The target is photosystem reaction center subunit H from Peribacillus, or possibly one domain of it: MIQQWKTFQHIYLRDERNNKNVRKGGMTLRTFSVLKGMPVFTIKGERIGTVHDLSISEAGQVTGLVIHQQALFKRSFHLTLDDISSYGPDGIVIIQQESTPKKVPDDSIWLTKDEVLGRMLLSEMGEELGLLQDVYFREKMGTIIAYETTDGFFSETTVIESKQPPTLGKDTIIVSVYEQ

The starting binder is a helical minibinder of 68 residues: DEELRRRFEDLLREAYGIAEDIRRNGKTAETKYRMRRAIFNMRRIVEETGDEELRREFERIVAEAAAL

Structure prediction before any mutation:
């Protein structure tokens, strides 16, 4: 587990040690677990809510963040990836000076609300790869390039890499694990 | 928080039902998968809430499921 994670970090997250030039075009990777619960601010510093969920298209691309306003229970609004100015250590800043809430698109798949987390990942050959624990996606394009998986009983996880879009089924997710 | 606690209680009830089904009828691929999913979802709620009471209940059902 730790060895596979260190190998993944070396290949995809080696920006601080090796080469900053390969970071152009949204090469930075984000995970849902790191983003969940982060506060969201306008460029004027107004807090507009907290990251609650991740929105995904039917094609398996991350499209944005679902935000909850703490003062208005059950109220969710959508930020696309293009709305985000920066991902800071203590919060996310959007490009707008004033919050203009957008409804989450009706055809969006929510990573947690729609229980995509916890679905079984299968290889194209039908091999069980584990239950989906987290996704790694490119912050600008939303491309999911890796999956953190678990057996469900213990906290240990494994990282499965894939450069092809996943197939999102009702109960399972098919992931291409060839040509890693 | 109240919604997450309610969700957890439903999952816990489901997990104990699955455990009873396994004791009576044996383990199947379906009951194994349903239990894994229930435990997964409960863990997420425990981690999100930080609730120590839920964590203790979760650890108990995990131990019971592992013994099946």
């Amino acid at each position: 587990m730790i060895q596979q994670w260190k190998t993944f970090q070396h290949i995809y997250l080696r920006d601080e040690r090796n080469n900053k030039n390969v970071r152009k075009g949204g090469m930075t990777l984000r995970t849902f677990s790191v983003l969940k619960g982060m506060p969201v601010f306008t460029i004027k510093g107004e807090r507009i809510g907290t990251v609650h969920d991740l929105s995904i298209s039917e094609a398996g691309q991350v499209t944005g963040l679902v935000i909850h306003q703490q003062a208005l229970f059950k109220r969710s609004f959508h930020l696309t990836l293009d709305d985000i100015s920066s991902y800071g250590p203590d919060g996310i800043v959007i490009i707008q000076q004033e919050s203009t809430p957008k409804k989450v698109p009706d055809d969006s798949i929510w990573l947690t609300k729609d229980e995509v987390l916890g679905r079984m990942l299968l290889s194209e050959m039908g091999e069980e790869l584990g239950l989906l624990q987290d996704v790694y996606f490119r912050e600008k394009m939303g491309t999911i390039i890796a999956y953190e998986t678990t057996d469900g009983f213990f906290s240990e996880t494994t990282v499965i890499e894939s450069k092809q879009p996943p197939t999102l089924g009702k109960d399972t997710i098919i992931v291409s694990v060839y040509e890693q | 928080d109240e919604e997450l606690r309610r969700r957890f209680e439903d999952l816990l009830r489901e997990a104990y039902g699955i455990a009873e089904d396994i004791r009576r009828n044996g383990k199947t691929a379906e009951t194994k998968y349903r239990m894994r999913r229930a435990i997964f979802n409960m863990r997420r709620i425990v981690e999100e809430t930080g609730d120590e009471e839920l964590r203790r209940e979760f650890e108990r059902i995990v131990a019971e499921a592992a013994a099946l």

The site combines target strand residues, including G118 to M120 and G130 to Q133, with loops carrying E115, L117, E128 and D151 to F154. The binder faces it mainly with helix 2. Each trial mutates the best design so far, called the parent sequence. All structures and binding outcomes here are computed, and none has been tested by experiment.

Trial 1 makes R37Y+R43L in helix 2. Binder R37 forms a salt bridge with target E115 and hydrogen bonds to its backbone, while R43 bonds to the backbone of target G152 and F153. Scored against the parent sequence, the variant is predicted to bind far worse. It has no reliable placement on the target. Losing the charge that complements E115 is a plausible cause, but the two mutations cannot be separated.

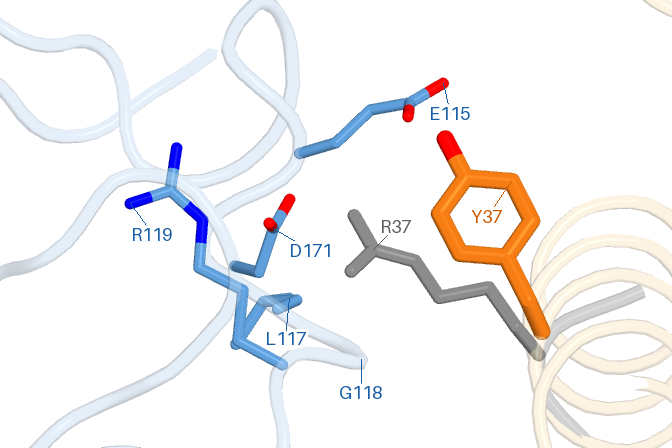
R37Y, with the variant laid onto the earlier design's pose near target E115, G118 and R119; close-ups show the old side chain gray, the new one orange and target residues blue. Dashes in these pictures mark polar contacts in a single prediction; the text goes by what most predictions agree on, which may be fewer bonds.

Trial 2 makes N41L, replacing a helix 2 asparagine that only grazes target L117. Checked in silico, this looks like an improvement in binding. L41 rests against target E115, and binder R37 gains a hydrogen bond to the backbone of target G118, although binder F40 loses touch with target L132. Leucine probably covers the nonpolar stem of the glutamate better than a short amide can. N41L joins the parent sequence.

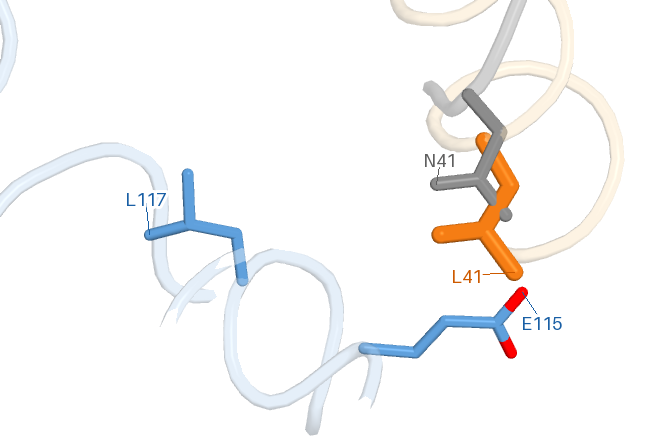
N41L beside target E115 and L117.

Trial 3 makes R7K+I39L. Binder R7, in helix 1, pairs with target E115, and I39, in helix 2, leans on target F153. Benchmarked against the parent sequence, the variant ranks far lower for predicted binding. Both new residues keep those contacts, but binder R36 and R43 lose theirs with F153, and R37 slips from target R119. Even conservative replacements can apparently unsettle their neighbors, though either could be responsible here.

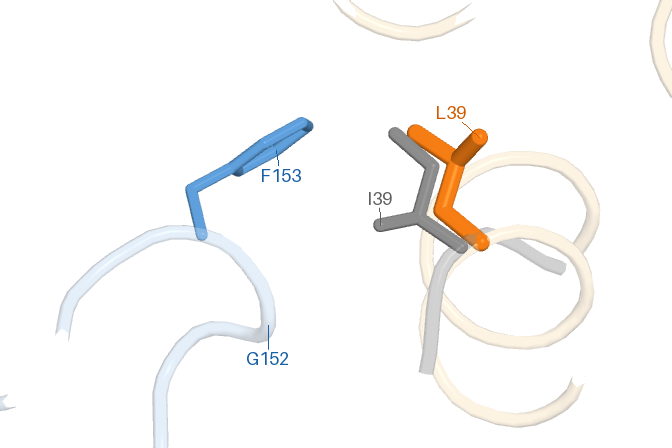
I39L beside target G152 and F153.

Trial 4 makes R37K+R44S in helix 2. Binder R37 engages target E115 and G118, and R44 lies against target L117. Scored against the target, the variant shows a large loss in predicted affinity. The model cannot settle on a bound arrangement. Lysine keeps the charge but lacks arginine's broad array of hydrogen bond donors, and serine is probably too short to cover L117, so either change may contribute.

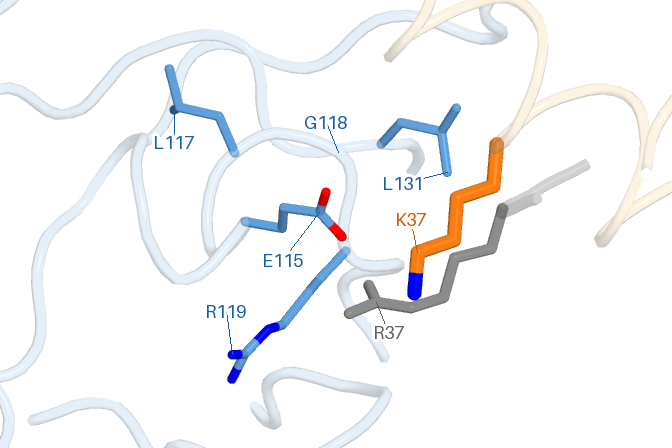
R37K near target E115, G118 and R119.

Trial 5 makes R7K+L41Y, changing two binder residues that contact target E115. Under these mutations, predicted affinity goes down. Y41 stays against E115 and hydrogen bonds to the backbone of target L117, but K7 holds no lasting contact. Binder R37 also loses its bond to target G118, and R44 leaves L117. The larger ring may displace these neighbors, although R7K could share the blame.

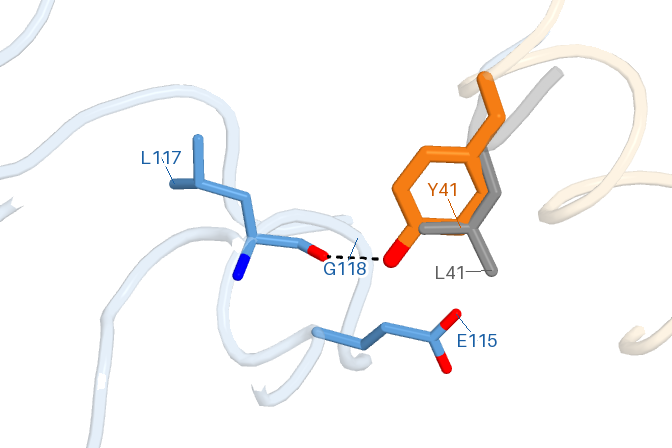
L41Y beside target E115, L117 and G118.

Trial 6 makes Y33M+R43Q in helix 2. In the parent sequence, Y33 touches target M120 and L131 and hydrogen bonds to the backbone of D171, while R43 bonds to the target backbone at G152 and F153. The variant's computed binding is judged far worse. M33 retains only M120, Q43 merely touches F153, and binder R36 loses its salt bridge with target E128. New contacts from binder F58 and V62 to target F153 and F154 evidently do not compensate. The missing ring at position 33 may matter, but it is not tested alone.

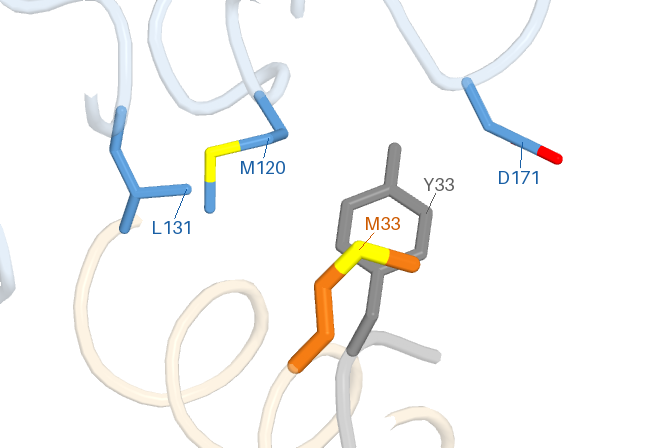
Y33M near target M120, L131 and D171.

Trial 7 makes L41I+R44I, at binder positions that rest on target E115 and L117, respectively. In silico, this looks like a step down in binding. The binder adopts a different pose, with both isoleucines against target L29 and I41 also against Y136. Two β-branched side chains a helical turn apart may fit the original site poorly while creating a greasy patch that can settle elsewhere.

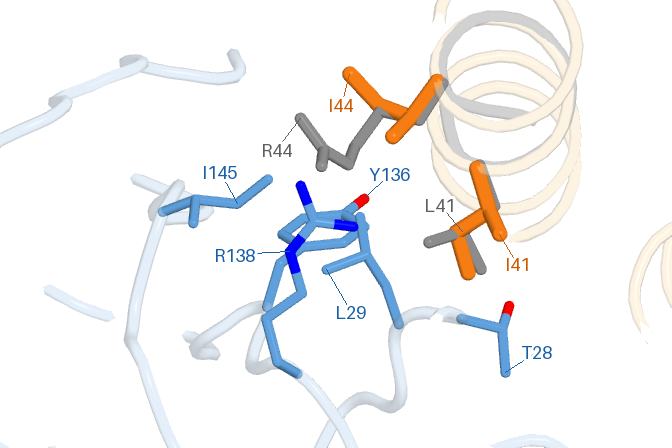
L41I+R44I, with the old binder laid onto the new pose, near target L29 and Y136.

Trial 8 makes Y33F+L41V. Binder Y33 contacts target M120, L131 and D171, and L41 covers target E115. Compared with the parent sequence, the variant ranks far lower for predicted binding. No dependable complex emerges. Phenylalanine lacks tyrosine's hydrogen bonding group and valine has less reach than leucine, and either loss could weaken the fit.

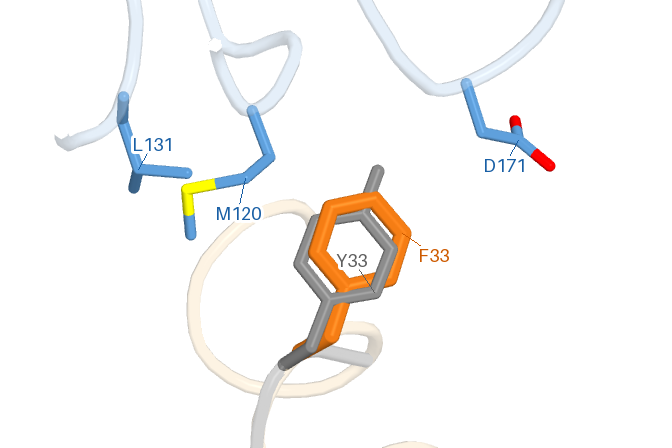
Y33F near target M120, L131 and D171.

Trial 9 makes L41E alone, again changing the leucine that lies against target E115. The variant shows a large loss in modelled affinity, and its position on the target is uncertain. The likely reason is that a carboxylate beside E115 replaces a nonpolar contact with repulsion between like charges.

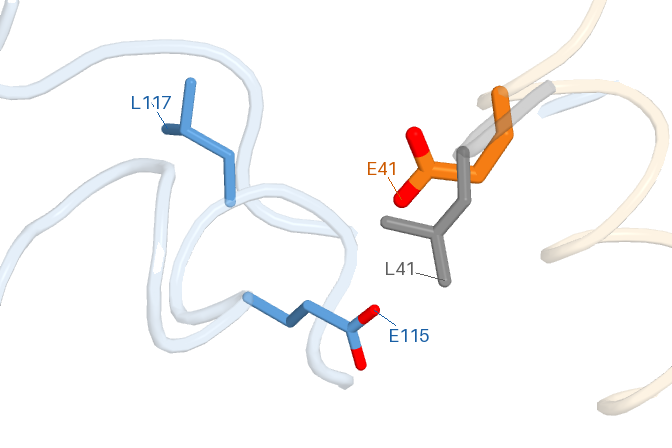
L41E beside target E115 and L117.

Trial 10 makes R36W in helix 2. The arginine forms a salt bridge with target E128, hydrogen bonds to the backbone of D151 and touches F153. Under R36W, predicted affinity falls sharply. The tryptophan lies against target G152 and F153, but the pose shifts. Binder F40 loses target T150 and R43 loses its bond to G152, while binder E48 finds target H52. A rigid, uncharged ring seems a poor substitute for a flexible cation beside the acidic E128 and D151.

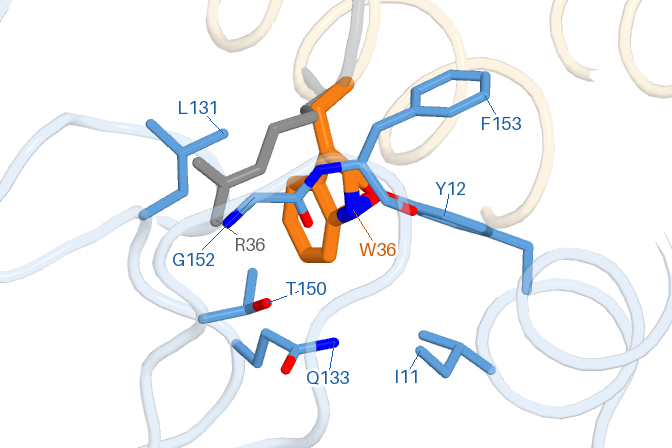
R36W, with the old binder laid onto the new pose, near target T150, G152 and F153.

Trial 11 makes L41M+A65I. Binder L41 touches target E115, and A65, in helix 3, touches target F153. Against the parent sequence, the variant is predicted to bind worse. Both replacements keep their partners, and the only contact lost is between binder Y33 and target L131. The contacts do little to explain this result.

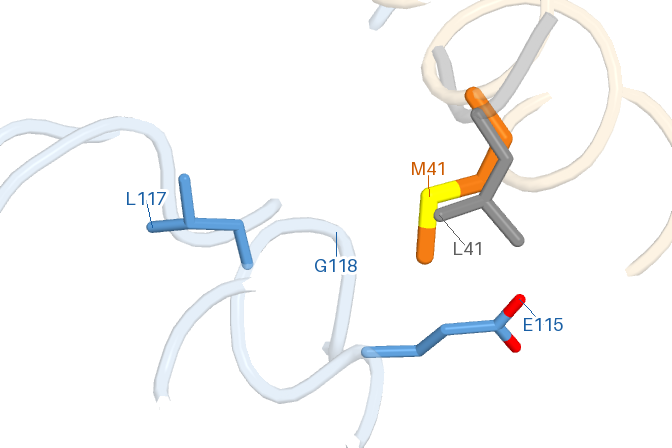
L41M beside target E115, L117 and G118.

Trial 12 makes F40I+E48S in helix 2. Binder F40 sits among target L117, G118, L131, Q133 and T150, and E48 forms a salt bridge with target K36. Checked in silico, this looks like a major setback for binding. The binder finds no trustworthy pose. Glycine leaves room for a flat ring to approach the target backbone, a space isoleucine probably fills poorly, but the salt bridge is removed too.

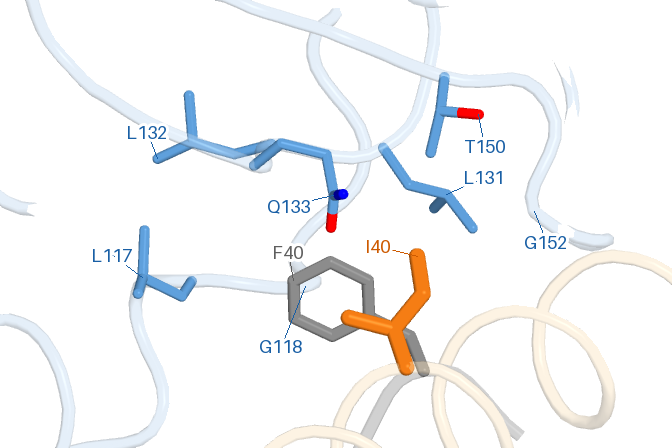
F40I among target L117, G118, L131, Q133 and T150.

Trial 13 makes F40A+E48H, again replacing the binder's ring over target G118 and its charged partner for target K36. Benchmarked against the parent sequence, the variant ranks far lower for predicted binding. Once more, no bound arrangement can be assigned with confidence. Alanine would leave most of the ring's space empty, and histidine offers K36 no negative charge. Since both trials change both positions, their separate importance is unresolved.

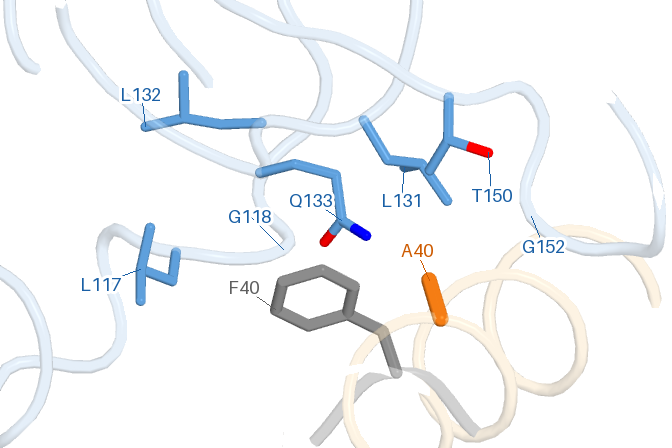
F40A among target L117, G118, L131, Q133 and T150.

Trial 14 makes D10E+Y33W. Binder D10, in helix 1, has no persistent target contact, while Y33 meets target M120, L131 and D171. Scored against the target, the variant shows a gain in predicted affinity. W33 gives up the D171 bond but keeps M120 and L131, extends to G130 and D151, and hydrogen bonds to E128. E10 remains off the interface, so the broad indole with its NH donor is the likelier cause, though it is not isolated. Binder R43 loses its backbone bonds to target G152 and F153, suggesting that they are dispensable here. Both mutations enter the parent sequence.

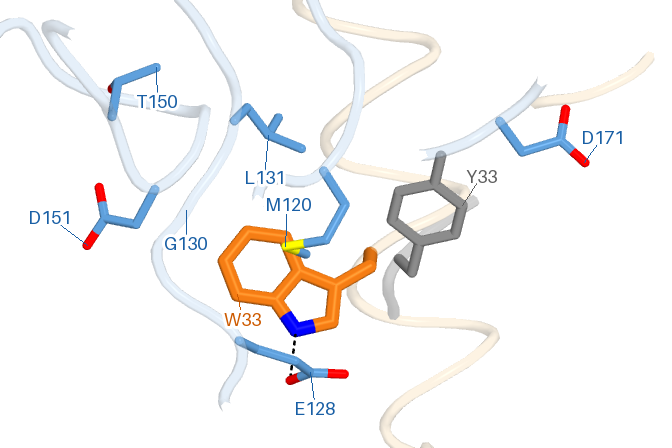
Y33W among target M120, E128, G130, L131 and D151.

Trial 15 makes A29N+I39V in helix 2. Binder A29 makes no sustained contact, and I39 leans on target F153. Under these mutations, predicted affinity goes up. N29 adds a hydrogen bond to target E128, while V39 keeps the F153 contact with a smaller side chain. The amide donor suits the exposed carboxylate, and valine may fit more comfortably, so the gain belongs to the pair. Both are carried forward.

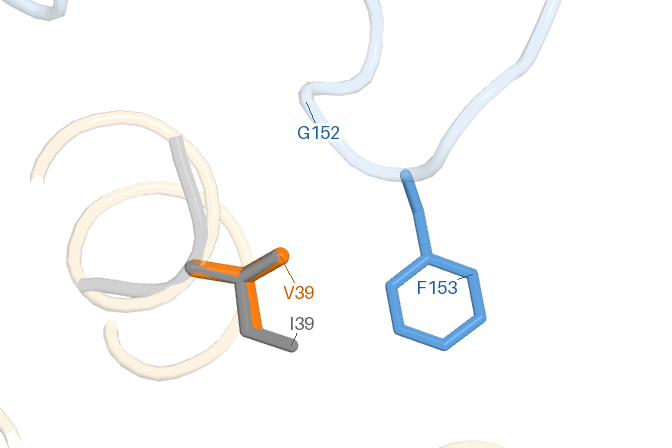
I39V beside target G152 and F153.

Trial 16 makes D1E+L41N. Binder D1, at the N terminus, brushes target K74, and L41 rests on target E115. The variant's computed binding is judged far worse than that of the parent sequence. E1 has no stable contact. N41 still touches E115, but binder R37 loses its salt bridge there, N29 loses target E128 and F40 loses target T150. Together with trial 2, this suggests that leucine helps seat the surrounding helix, although D1E is also present.

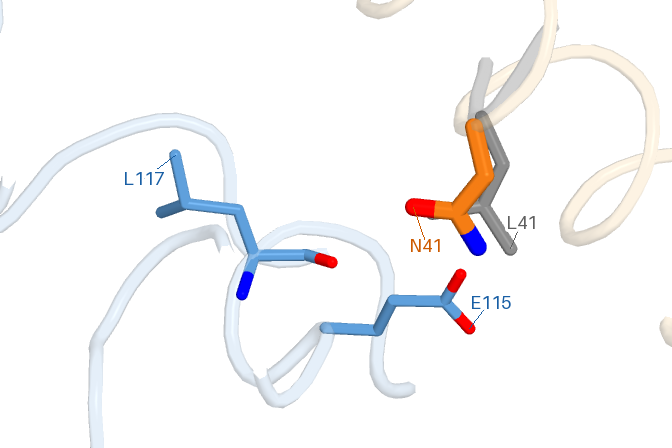
L41N beside target E115 and L117.

Trial 17 makes G17A+L41Y. Binder G17, in helix 1, has no regular target contact, while L41 covers target E115. In silico, this looks like a steep decline in binding. A17 stays off the interface, and Y41 touches E115 and bonds to the backbone of target L117, as in trial 5. Binder W33 trades target G130 and L131 for L122 and T172, and N29 loses target E128 as R36 regains it. Tyrosine may be too bulky to preserve the fit farther along the helix, though an effect of G17A cannot be excluded.

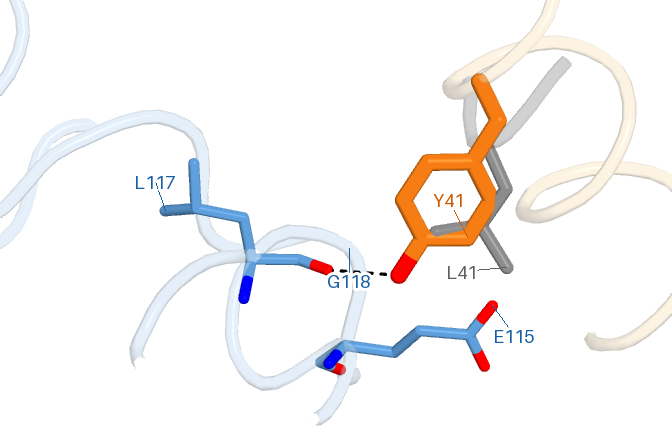
L41Y beside target E115, L117 and G118.

The best design comes from trial 15 and carries D10E+A29N+Y33W+I39V+N41L. Its interface is modelled with confidence, and it is predicted to bind far better than the starting design.

Its sequence is: DEELRRRFEELLREAYGIAEDIRRNGKTNETKWRMRRAVFLMRRIVEETGDEELRREFERIVAEAAAL

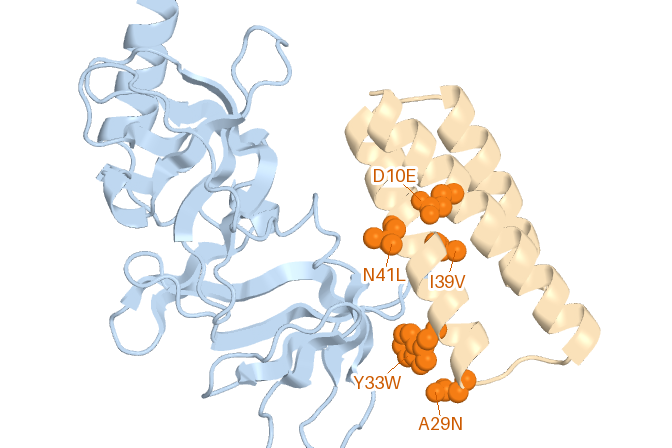
The final complex, with the target pale blue, the binder pale orange and side chains that differ from the start as orange spheres.

For this target, the predictions favor a helix that lays aromatic rings on the strands and offers donors and positive charges to the acidic loops. The preferred binder has tryptophan at 33, against target M120, G130 and L131, and phenylalanine at 40, against L117, G118, Q133 and T150. Around target E115, it has arginines at 7 and 37 and leucine at 41. Binder N29 and W33 donate hydrogen bonds to target E128, and R36 lies beside target D151. Small nonpolar residues at 39 and 65 meet target F153, while binder R44 covers target L117 and E48 pairs with target K36.

The clearest things to avoid, each predicted from a single mutation, are an acid at 41 and tryptophan at 36, and leucine is likewise preferred to asparagine at 41. Paired mutations argue more tentatively against other nonpolar or aromatic shapes at 41, smaller side chains at 33 or 40, lysine in place of R7 or R37, and removing the charge at 48. Throughout, the predictions favor side chains that add contact while leaving their neighbors well seated.